Side-chain choices in a minibinder against the amidotransferase subunit of imidazole glycerol phosphate synthase

The site on this Campylobacterales protein posed a mixed chemical problem. It presented a strand with backbone groups available for hydrogen bonding, hydrophobic side chains on either side, and several charged residues nearby. A binder had to cover the nonpolar surface without leaving polar groups buried and unpaired.

The target sequence was: MDHLKANGMDIAVKTFASSGKPLLGICLGMQLLFDSSEEFGSTQGLGLIPGEVVTFDKSKFDHPLKVPHMGWNELFQQPVGADLSVCPLFDGLAKEFYLYFVHSYHAVCNDKYAIGKTHYGYEFVSAVQNGNIYGIQPHPEKSHENGLKIIENFSKL

The starting minibinder, of 70 residues, was: MSEKSKDALRAARVLFDRLEEHPGVSVFFLKPDDGKSVDVGVWLDENAKVSDADREILAAQAEALKKALN

A model of the two together, with the target as the first chain:
Amino acid sequence: MDHLKANGMDIAVKTFASSGKPLLGICLGMQLLFDSSEEFGSTQGLGLIPGEVVTFDKSKFDHPLKVPHMGWNELFQQPVGADLSVCPLFDGLAKEFYLYFVHSYHAVCNDKYAIGKTHYGYEFVSAVQNGNIYGIQPHPEKSHENGLKIIENFSKL
Amino acid sequence: MSEKSKDALRAARVLFDRLEEHPGVSVFFLKPDDGKSVDVGVWLDENAKVSDADREILAAQAEALKKALN
Repeated sequence: MDHLKANGMDIAVKTFASSGKPLLGICLGMQLLFDSSEEFGSTQGLGLIPGEVVTFDKSKFDHPLKVPHMGWNELFQQPVGADLSVCPLFDGLAKEFYLYFVHSYHAVCNDKYAIGKTHYGYEFVSAVQNGNIYGIQPHPEKSHENGLKIIENFSKL
Repeated sequence: MSEKSKDALRAARVLFDRLEEHPGVSVFFLKPDDGKSVDVGVWLDENAKVSDADREILAAQAEALKKALN
């Protein structure tokens, strides 16, 4: 798909997103969904989900922790929509389940976009949805059965 | 875990391990119109320095993941 290549992909991803068809960004791909990111030197993101990406604020940590956040940690599912529906991306997974994280930056956005949250020194948004647009911060490829389930669920959308 | 699921996990590991060698490269999963297939897109930020050879490797690895998912 030519539109998914370097430098032209921002237009192709935005065009695909506007089609209403499902799209999932993984780790860095989730961060690119927002308006801006400190990881890229405050570079503009795709602006598909209102919000920003910031580094962990160590002064807010509830105990001494290292950055980057590395290792297995729980994603806590967040209900979405007016009926508090379970996100189909997490179908068949527990309300909280372990995934593998490795990142120094995290999303900040309105809770209405948060489908998952995780605690590392403080609570942060670890998965998002805005209509057809999905993002997850952890690495499904390093998360064994739980990560594979997310990929399979996406394929069935 | 099915054989197709195991293939998908292996292909994803190969692609994402390659991404660790290329800062500024990310992956998106996409659902095209047919409602049954999954496409795999690789995004390169404007500052990513990826050779033509590595672009071909990334494209091949993304295609392998796409095949394993479909």

All structures were computed, and every binding outcome was a prediction from a modelled interface rather than a measurement. Each trial was compared with the parent sequence, the best design up to that point, and all replacements were made in the binder.

In the first trial, F to M at position 16 and F to L at position 29 were predicted to improve recognition of the target. In the binder's first helix, methionine stayed against target E141 but gave up target I26. On its first strand, leucine kept the backbone hydrogen bond to target L24 and the packing against L24, I26 and F154, losing I151. Binder W43 also reached target L46. Neither aromatic ring appeared necessary, although the separate effects were unresolved. Both replacements were carried forward.

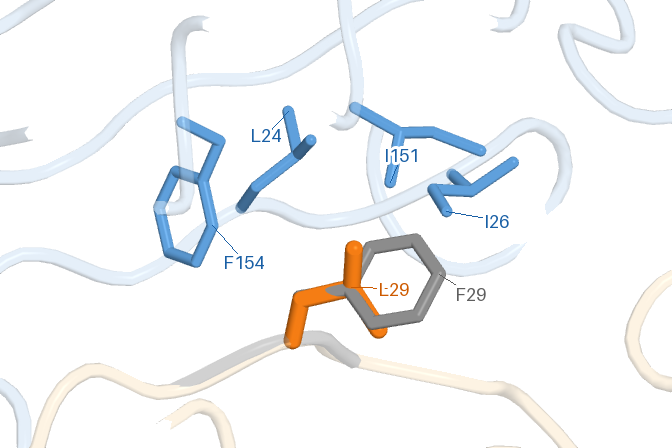
F to L at position 29 beside target L24, I26, I151 and F154, with the old side chain gray, the new one orange and target residues blue. Each close-up shows one of several predicted models, with close polar atoms joined by dashes; the text goes by what most predictions agree on, which may be fewer bonds.

With W to Y at position 43, the design ended up a stronger predicted binder. On the second strand, tyrosine retained the tryptophan's contacts with target V13, L32 and L46, and added packing against D2 and L4 and a hydrogen bond to D2. A smaller ring bearing a hydroxyl plausibly suited this boundary between hydrophobic and polar surface. Tyrosine entered the parent sequence.

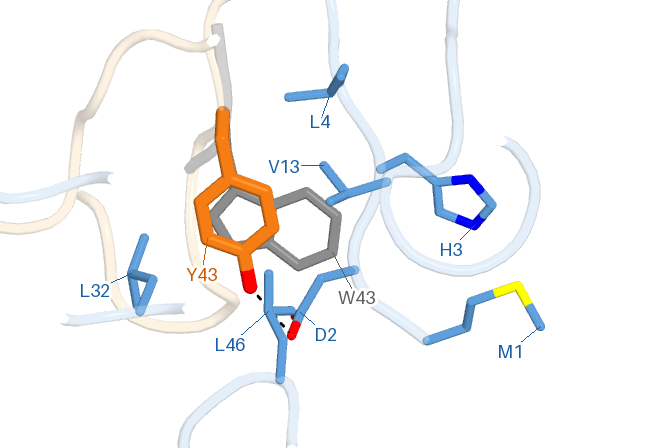
W to Y at position 43, with target D2, L4, V13, L32 and L46 among the residues drawn.

The replacement of Y with E at position 43 spared predicted affinity. Glutamate gave up the ring's contacts with target D2, L4, L32 and L46, lying instead against M1, H3 and V13 and hydrogen bonding to the V13 backbone. Binder V42 and L44 formed backbone hydrogen bonds with target L4 and D2, respectively, which may have compensated for the lost packing. Tyrosine was retained.

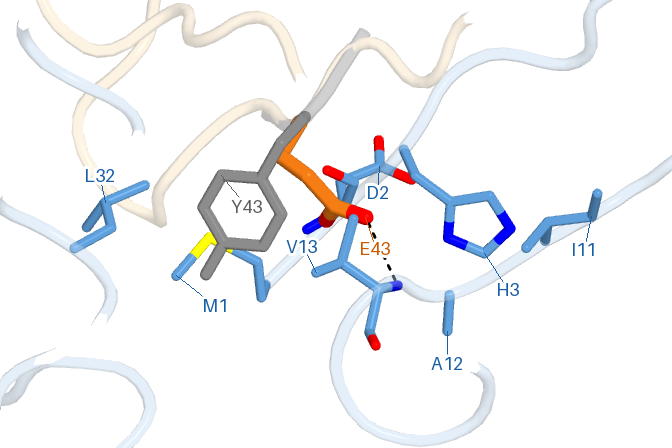
Y to E at position 43, with target residues including M1, H3, V13 and L32.

The predicted consequence of A to Y at position 62 and E to K at position 63 was greatly weakened binding. Neither position, both in the second helix, held a steady target contact before or after. Elsewhere, binder F28 lost target V13 and binder Y43 lost target L46, while binder D33 gained a salt bridge to target K21. Such scattered changes did not explain the size of the decline, and the pair was discarded.

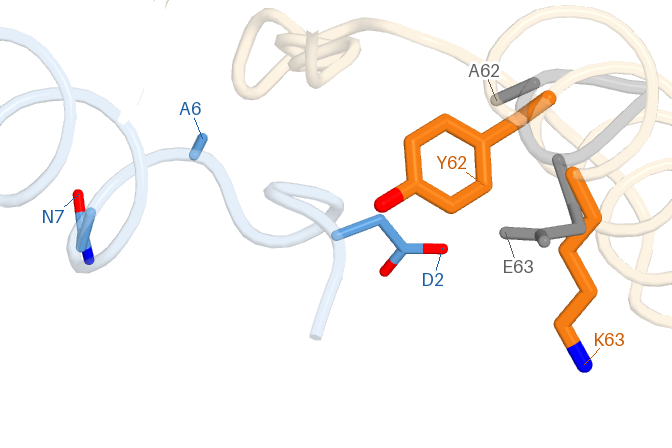
A to Y at position 62 and E to K at position 63, with target D2, A6 and N7.

M to Y at position 1 with D to G at position 17 gave a poorer predicted binder than the parent sequence. Tyrosine kept the methionine's contacts with target E145 and L148 and added a hydrogen bond to the E145 backbone. Glycine removed the salt bridge to target K142 and may have loosened the first helix. It was the more plausible cause, though untested alone, and neither replacement was kept.

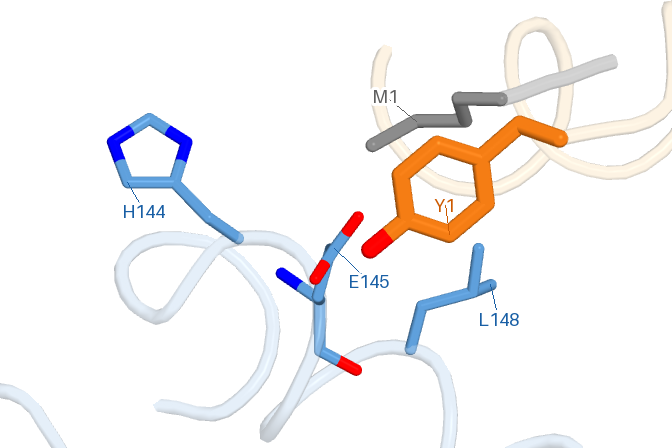
M to Y at position 1 beside target H144, E145 and L148.

Compared with the parent sequence, P to W at position 32 and V to L at position 42 produced looser modelled binding. In the loop after the first strand, tryptophan exchanged a backbone hydrogen bond to target K21 for packing against I11, F16 and K21. On the second strand, leucine formed a backbone hydrogen bond with target K5, which valine had only grazed. Losing the proline's rigidity, or the contact of binder F28 with target V13, may have outweighed these gains. The pair was dropped.

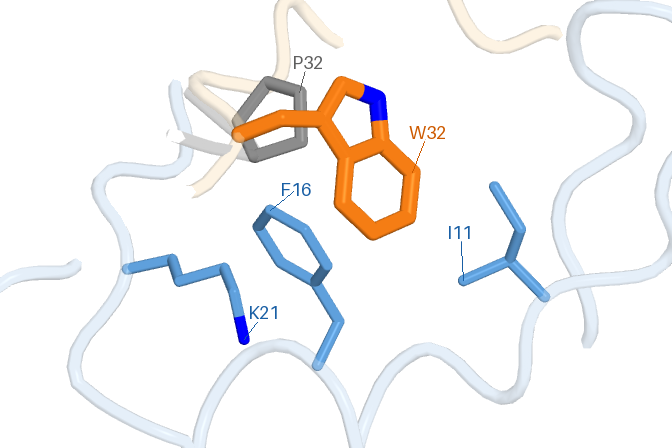
P to W at position 32 beside target I11, F16 and K21.

When V to I at position 25 and L to G at position 44 were made, recognition was predicted to deteriorate. Both strand positions remained peripheral: position 25 brushed target L28 as before, and position 44 traded a slight contact with target H3 for slight ones with A6 and M9. The contacts explained little, although glycine may have destabilized the second strand. The parent sequence stood.

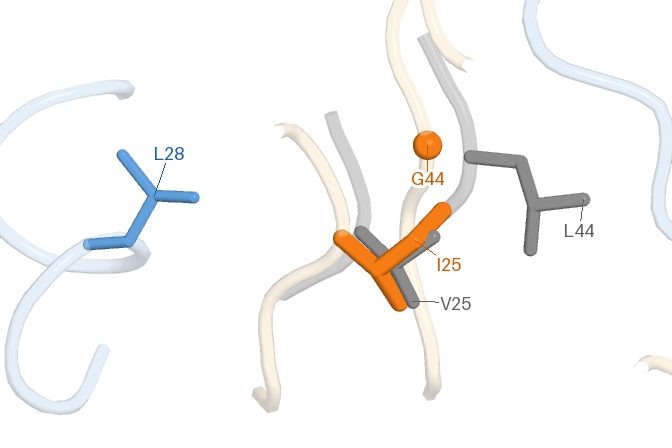
L to G at position 44 and V to I at position 25, with target L28.

With L to P at position 9 and A to G at position 59, the design ended up a far weaker predicted binder. The leucine's packing against target H144 and L148 vanished, the binder shifted, and its M1 and S5 also left target L148. Position 59, in the second helix, had no steady contact in either form. Proline, lacking a backbone NH, probably disrupted the first helix, though glycine could also have contributed. Both were rejected.

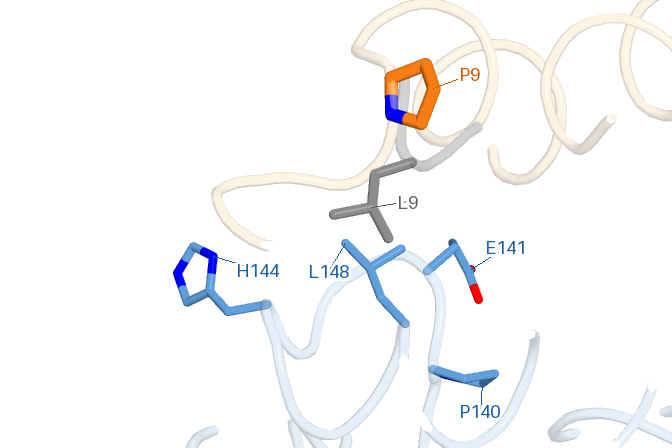
L to P at position 9, with target P140, E141, H144 and L148.

The replacements A to I at position 8 and R to A at position 13 boosted predicted affinity. Isoleucine reached from the first helix to target L148 and I151, where alanine had made no lasting contact. At position 13, alanine still met target E141 but removed a positive charge from beside target K142. Added hydrophobic burial and reduced repulsion could each have helped, despite the loss of the salt bridge from binder E20 to target K142. Both were carried forward.

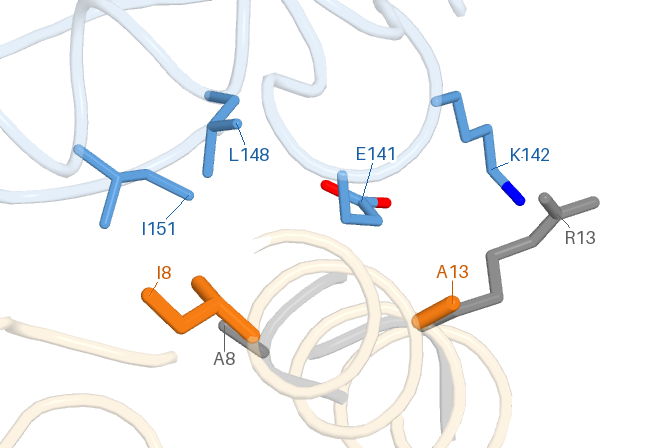
R to A at position 13 and A to I at position 8, with target E141, K142, L148 and I151.

The computed consequence of I to T at position 8 and D to E at position 34 was much weaker binding. The smaller, more polar threonine lost target L148 and I151, while glutamate, in a loop previously clear of the target at that position, only skimmed L157. Neighbouring contacts rearranged, with binder L9 leaving target H144 and binder K6 pairing with target E145. This suggested that isoleucine had helped to seat the helix, and neither replacement was adopted.

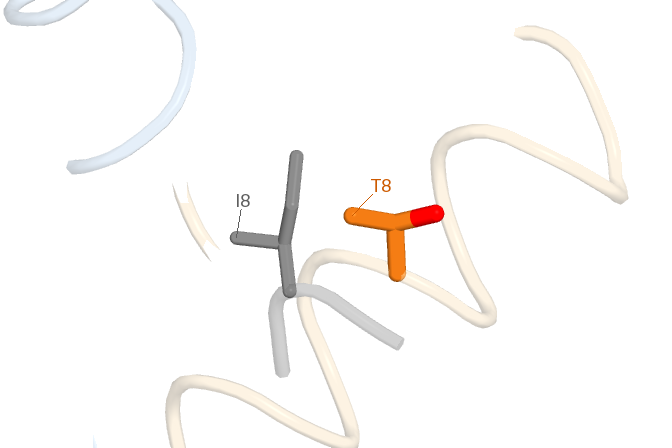
I to T at position 8, with the old binder laid onto the new pose and no target residue near enough to draw.

D to H at position 34 was predicted to be on par with the parent sequence. Aspartate had made no steady contact, and histidine only brushed target L157, while binder P32 regained its backbone hydrogen bond to target K21. Aspartate was kept. The tolerance of this loop position pointed further towards threonine as the cause of the preceding decline.

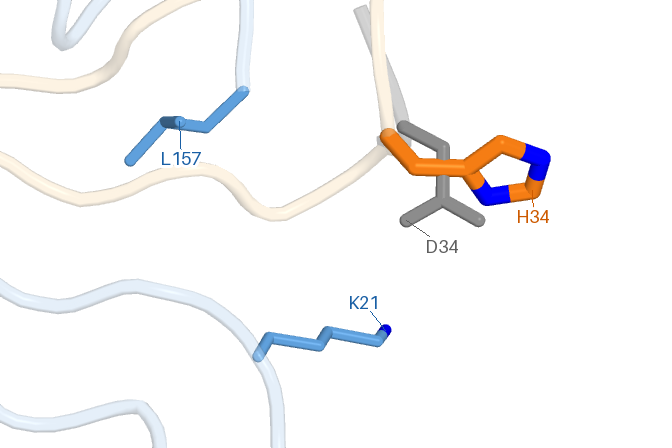
D to H at position 34, with target K21 and L157.

Relative to the parent sequence, M to A at position 16 and P to F at position 32 produced far looser predicted binding. Methionine had rested against target C27 and E141, and proline had lightly met target F16 and K21. The variant could not be placed reliably on the target, so its contacts were unknown. Lost helix packing and an altered loop were both possible causes, and the pair was discarded.

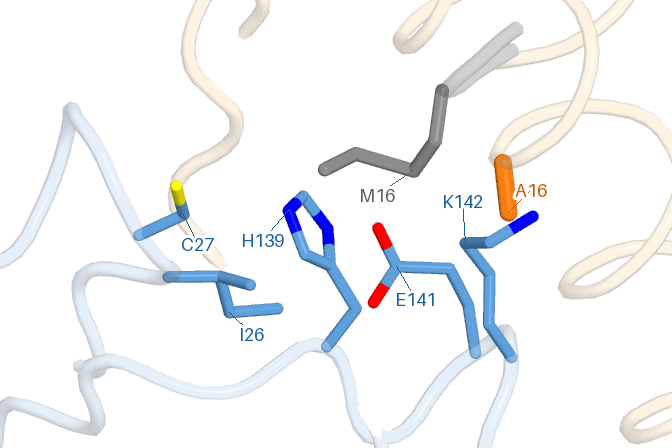
M to A at position 16, with target I26, C27, H139, E141 and K142.

Once I to E at position 8 and L to E at position 30 were made, predicted recognition deteriorated sharply. Position 8 lost target L148 and I151, and the binder shifted, its K6 and R10 forming salt bridges with target E145. Position 30, on the first strand, remained against target F16 and L23 but now placed a carboxylate on nonpolar surface. Charge probably suited neither hydrophobic patch, and neither replacement was retained.

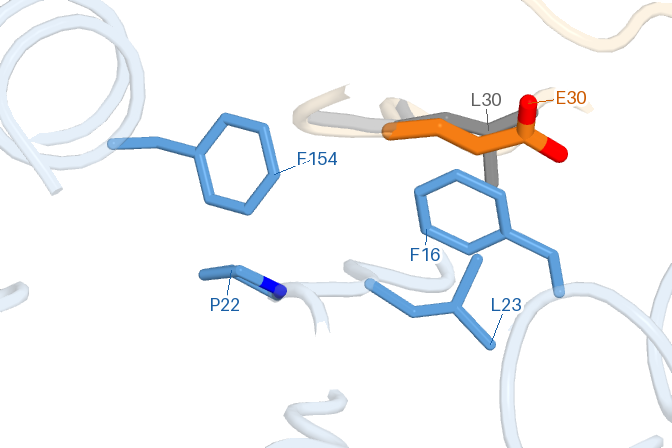
L to E at position 30 beside target F16, P22, L23 and F154.

With Y to S at position 43 and E to P at position 46, the design emerged as a weaker predicted binder. Tyrosine lay against target L4, M9, D10 and L32 in this comparison, whereas serine scarcely reached L32. Loop position 46 had no steady contact either way. Unlike the earlier glutamate, serine brought no compensating hydrogen bonds, a possible explanation, although proline may also have mattered. The parent sequence was unchanged.

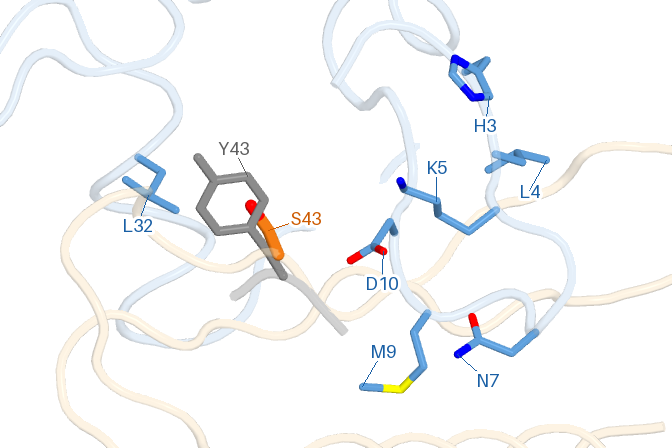
Y to S at position 43, with target residues including L4, M9, D10 and L32.

The replacements S to G at position 5 and K to R at position 66 raised predicted affinity. In the first helix, glycine only grazed target L148, against which serine had packed, while binder M1 gained target H144. Position 66, in the second helix, made no lasting contact before or after. The binder's amino terminus may have settled differently, but the contacts offered no clear explanation. Both were carried forward.

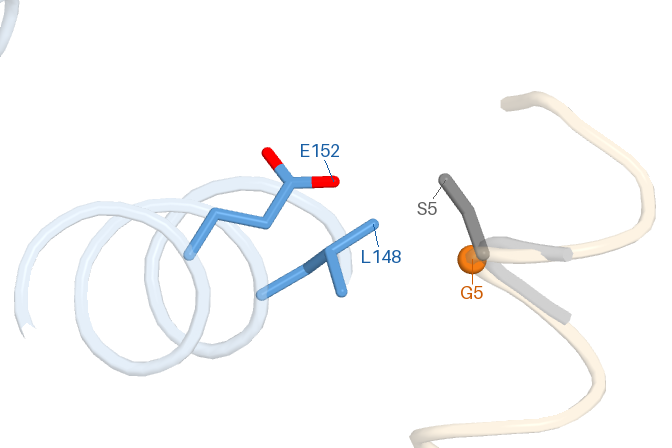
S to G at position 5, with target L148 and E152.

The predicted consequence of A to G at position 12 was preserved binding. Both residues made only glancing contact with target E141 from the first helix. Binder L9 gained target E141 as binder A13 lost it, and binder M16 left target C27. The methyl group seemed to matter little overall, and alanine stayed.

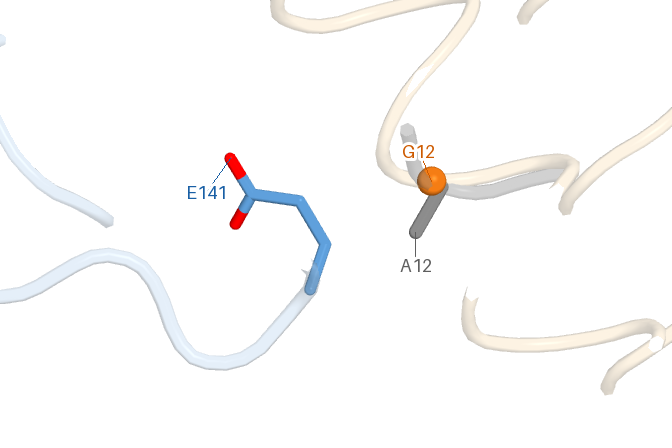
A to G at position 12 beside target E141.

A to G at position 12 combined with A to E at position 60 was expected to bind about as well as the parent sequence. The contacts changed just as they had with glycine alone, and position 60, in the second helix, engaged no target residue steadily. The added charge appeared to be tolerated there, but the pair was not adopted.

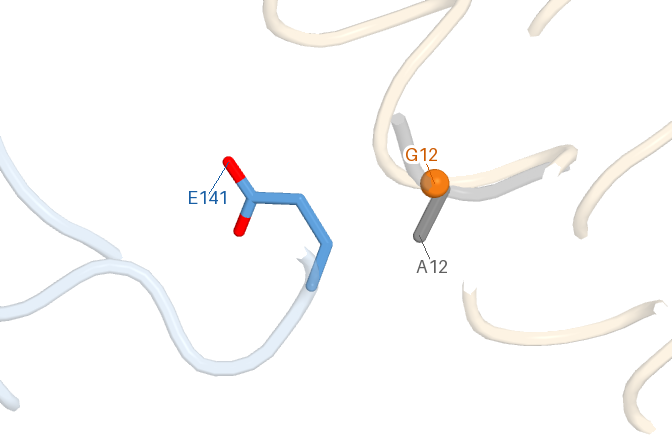
A to G at position 12 in the paired variant, with target E141.

Against the parent sequence, V to Y at position 25 and L to I at position 30 produced looser computed binding. Despite its size, tyrosine only brushed target L28, as valine had. Isoleucine kept target F16 but lost L23, and binder M16 lost target C27. Branching nearer the backbone may have fitted position 30 less well, although an effect of tyrosine could not be excluded. Neither was kept.

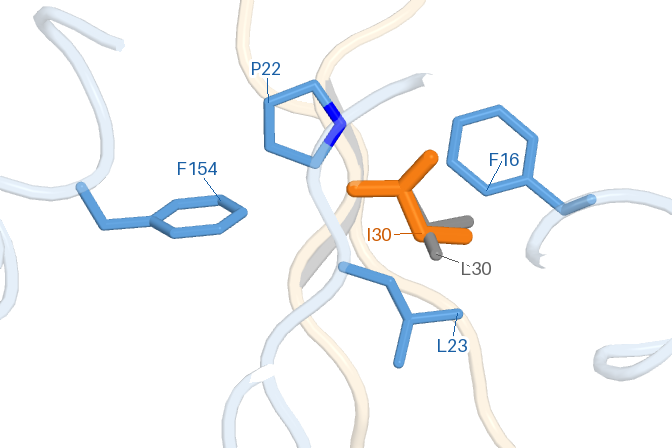
L to I at position 30 beside target F16, P22, L23 and F154.

The best design overall came from the fifteenth trial and was predicted to bind far better than the starting one, with a confidently modelled interface. It differed from the start in carrying G5, I8, A13, M16, L29, Y43 and R66.

Its sequence was: MSEKGKDILRAAAVLMDRLEEHPGVSVFLLKPDDGKSVDVGVYLDENAKVSDADREILAAQAEALRKALN

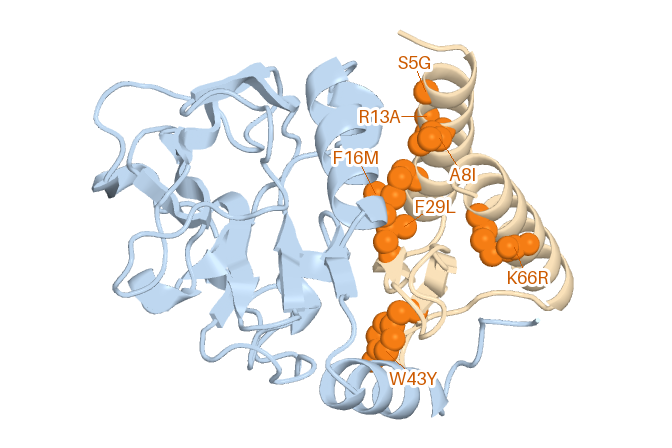
The whole final complex, with the target pale blue, the binder pale orange and side chains that differ from the start as orange spheres.

The predictions favored a binder that paired a strand with the target and flanked it with hydrophobic side chains. Binder V27, L29 and K31 made backbone hydrogen bonds with target I26, L24 and P22, respectively, while binder F28, L29, L30 and V38 covered the adjoining surface. Position 43 favored tyrosine over tryptophan and accepted glutamate with alternative hydrogen bonds. Along the first helix, the favored designs had bulky aliphatic residues at positions 8 and 9 against target L148, a small neutral residue at 13, methionine at 16 and an acid at 17 facing target K142.

The predictions disfavored polar or charged residues at position 8, glutamate or isoleucine at 30, very short side chains at 16, 17, 43 and 44, proline within the first helix, and aromatic residues in place of binder P32. Each of these cautions was inferred from paired replacements, and so applied less certainly to any one alone.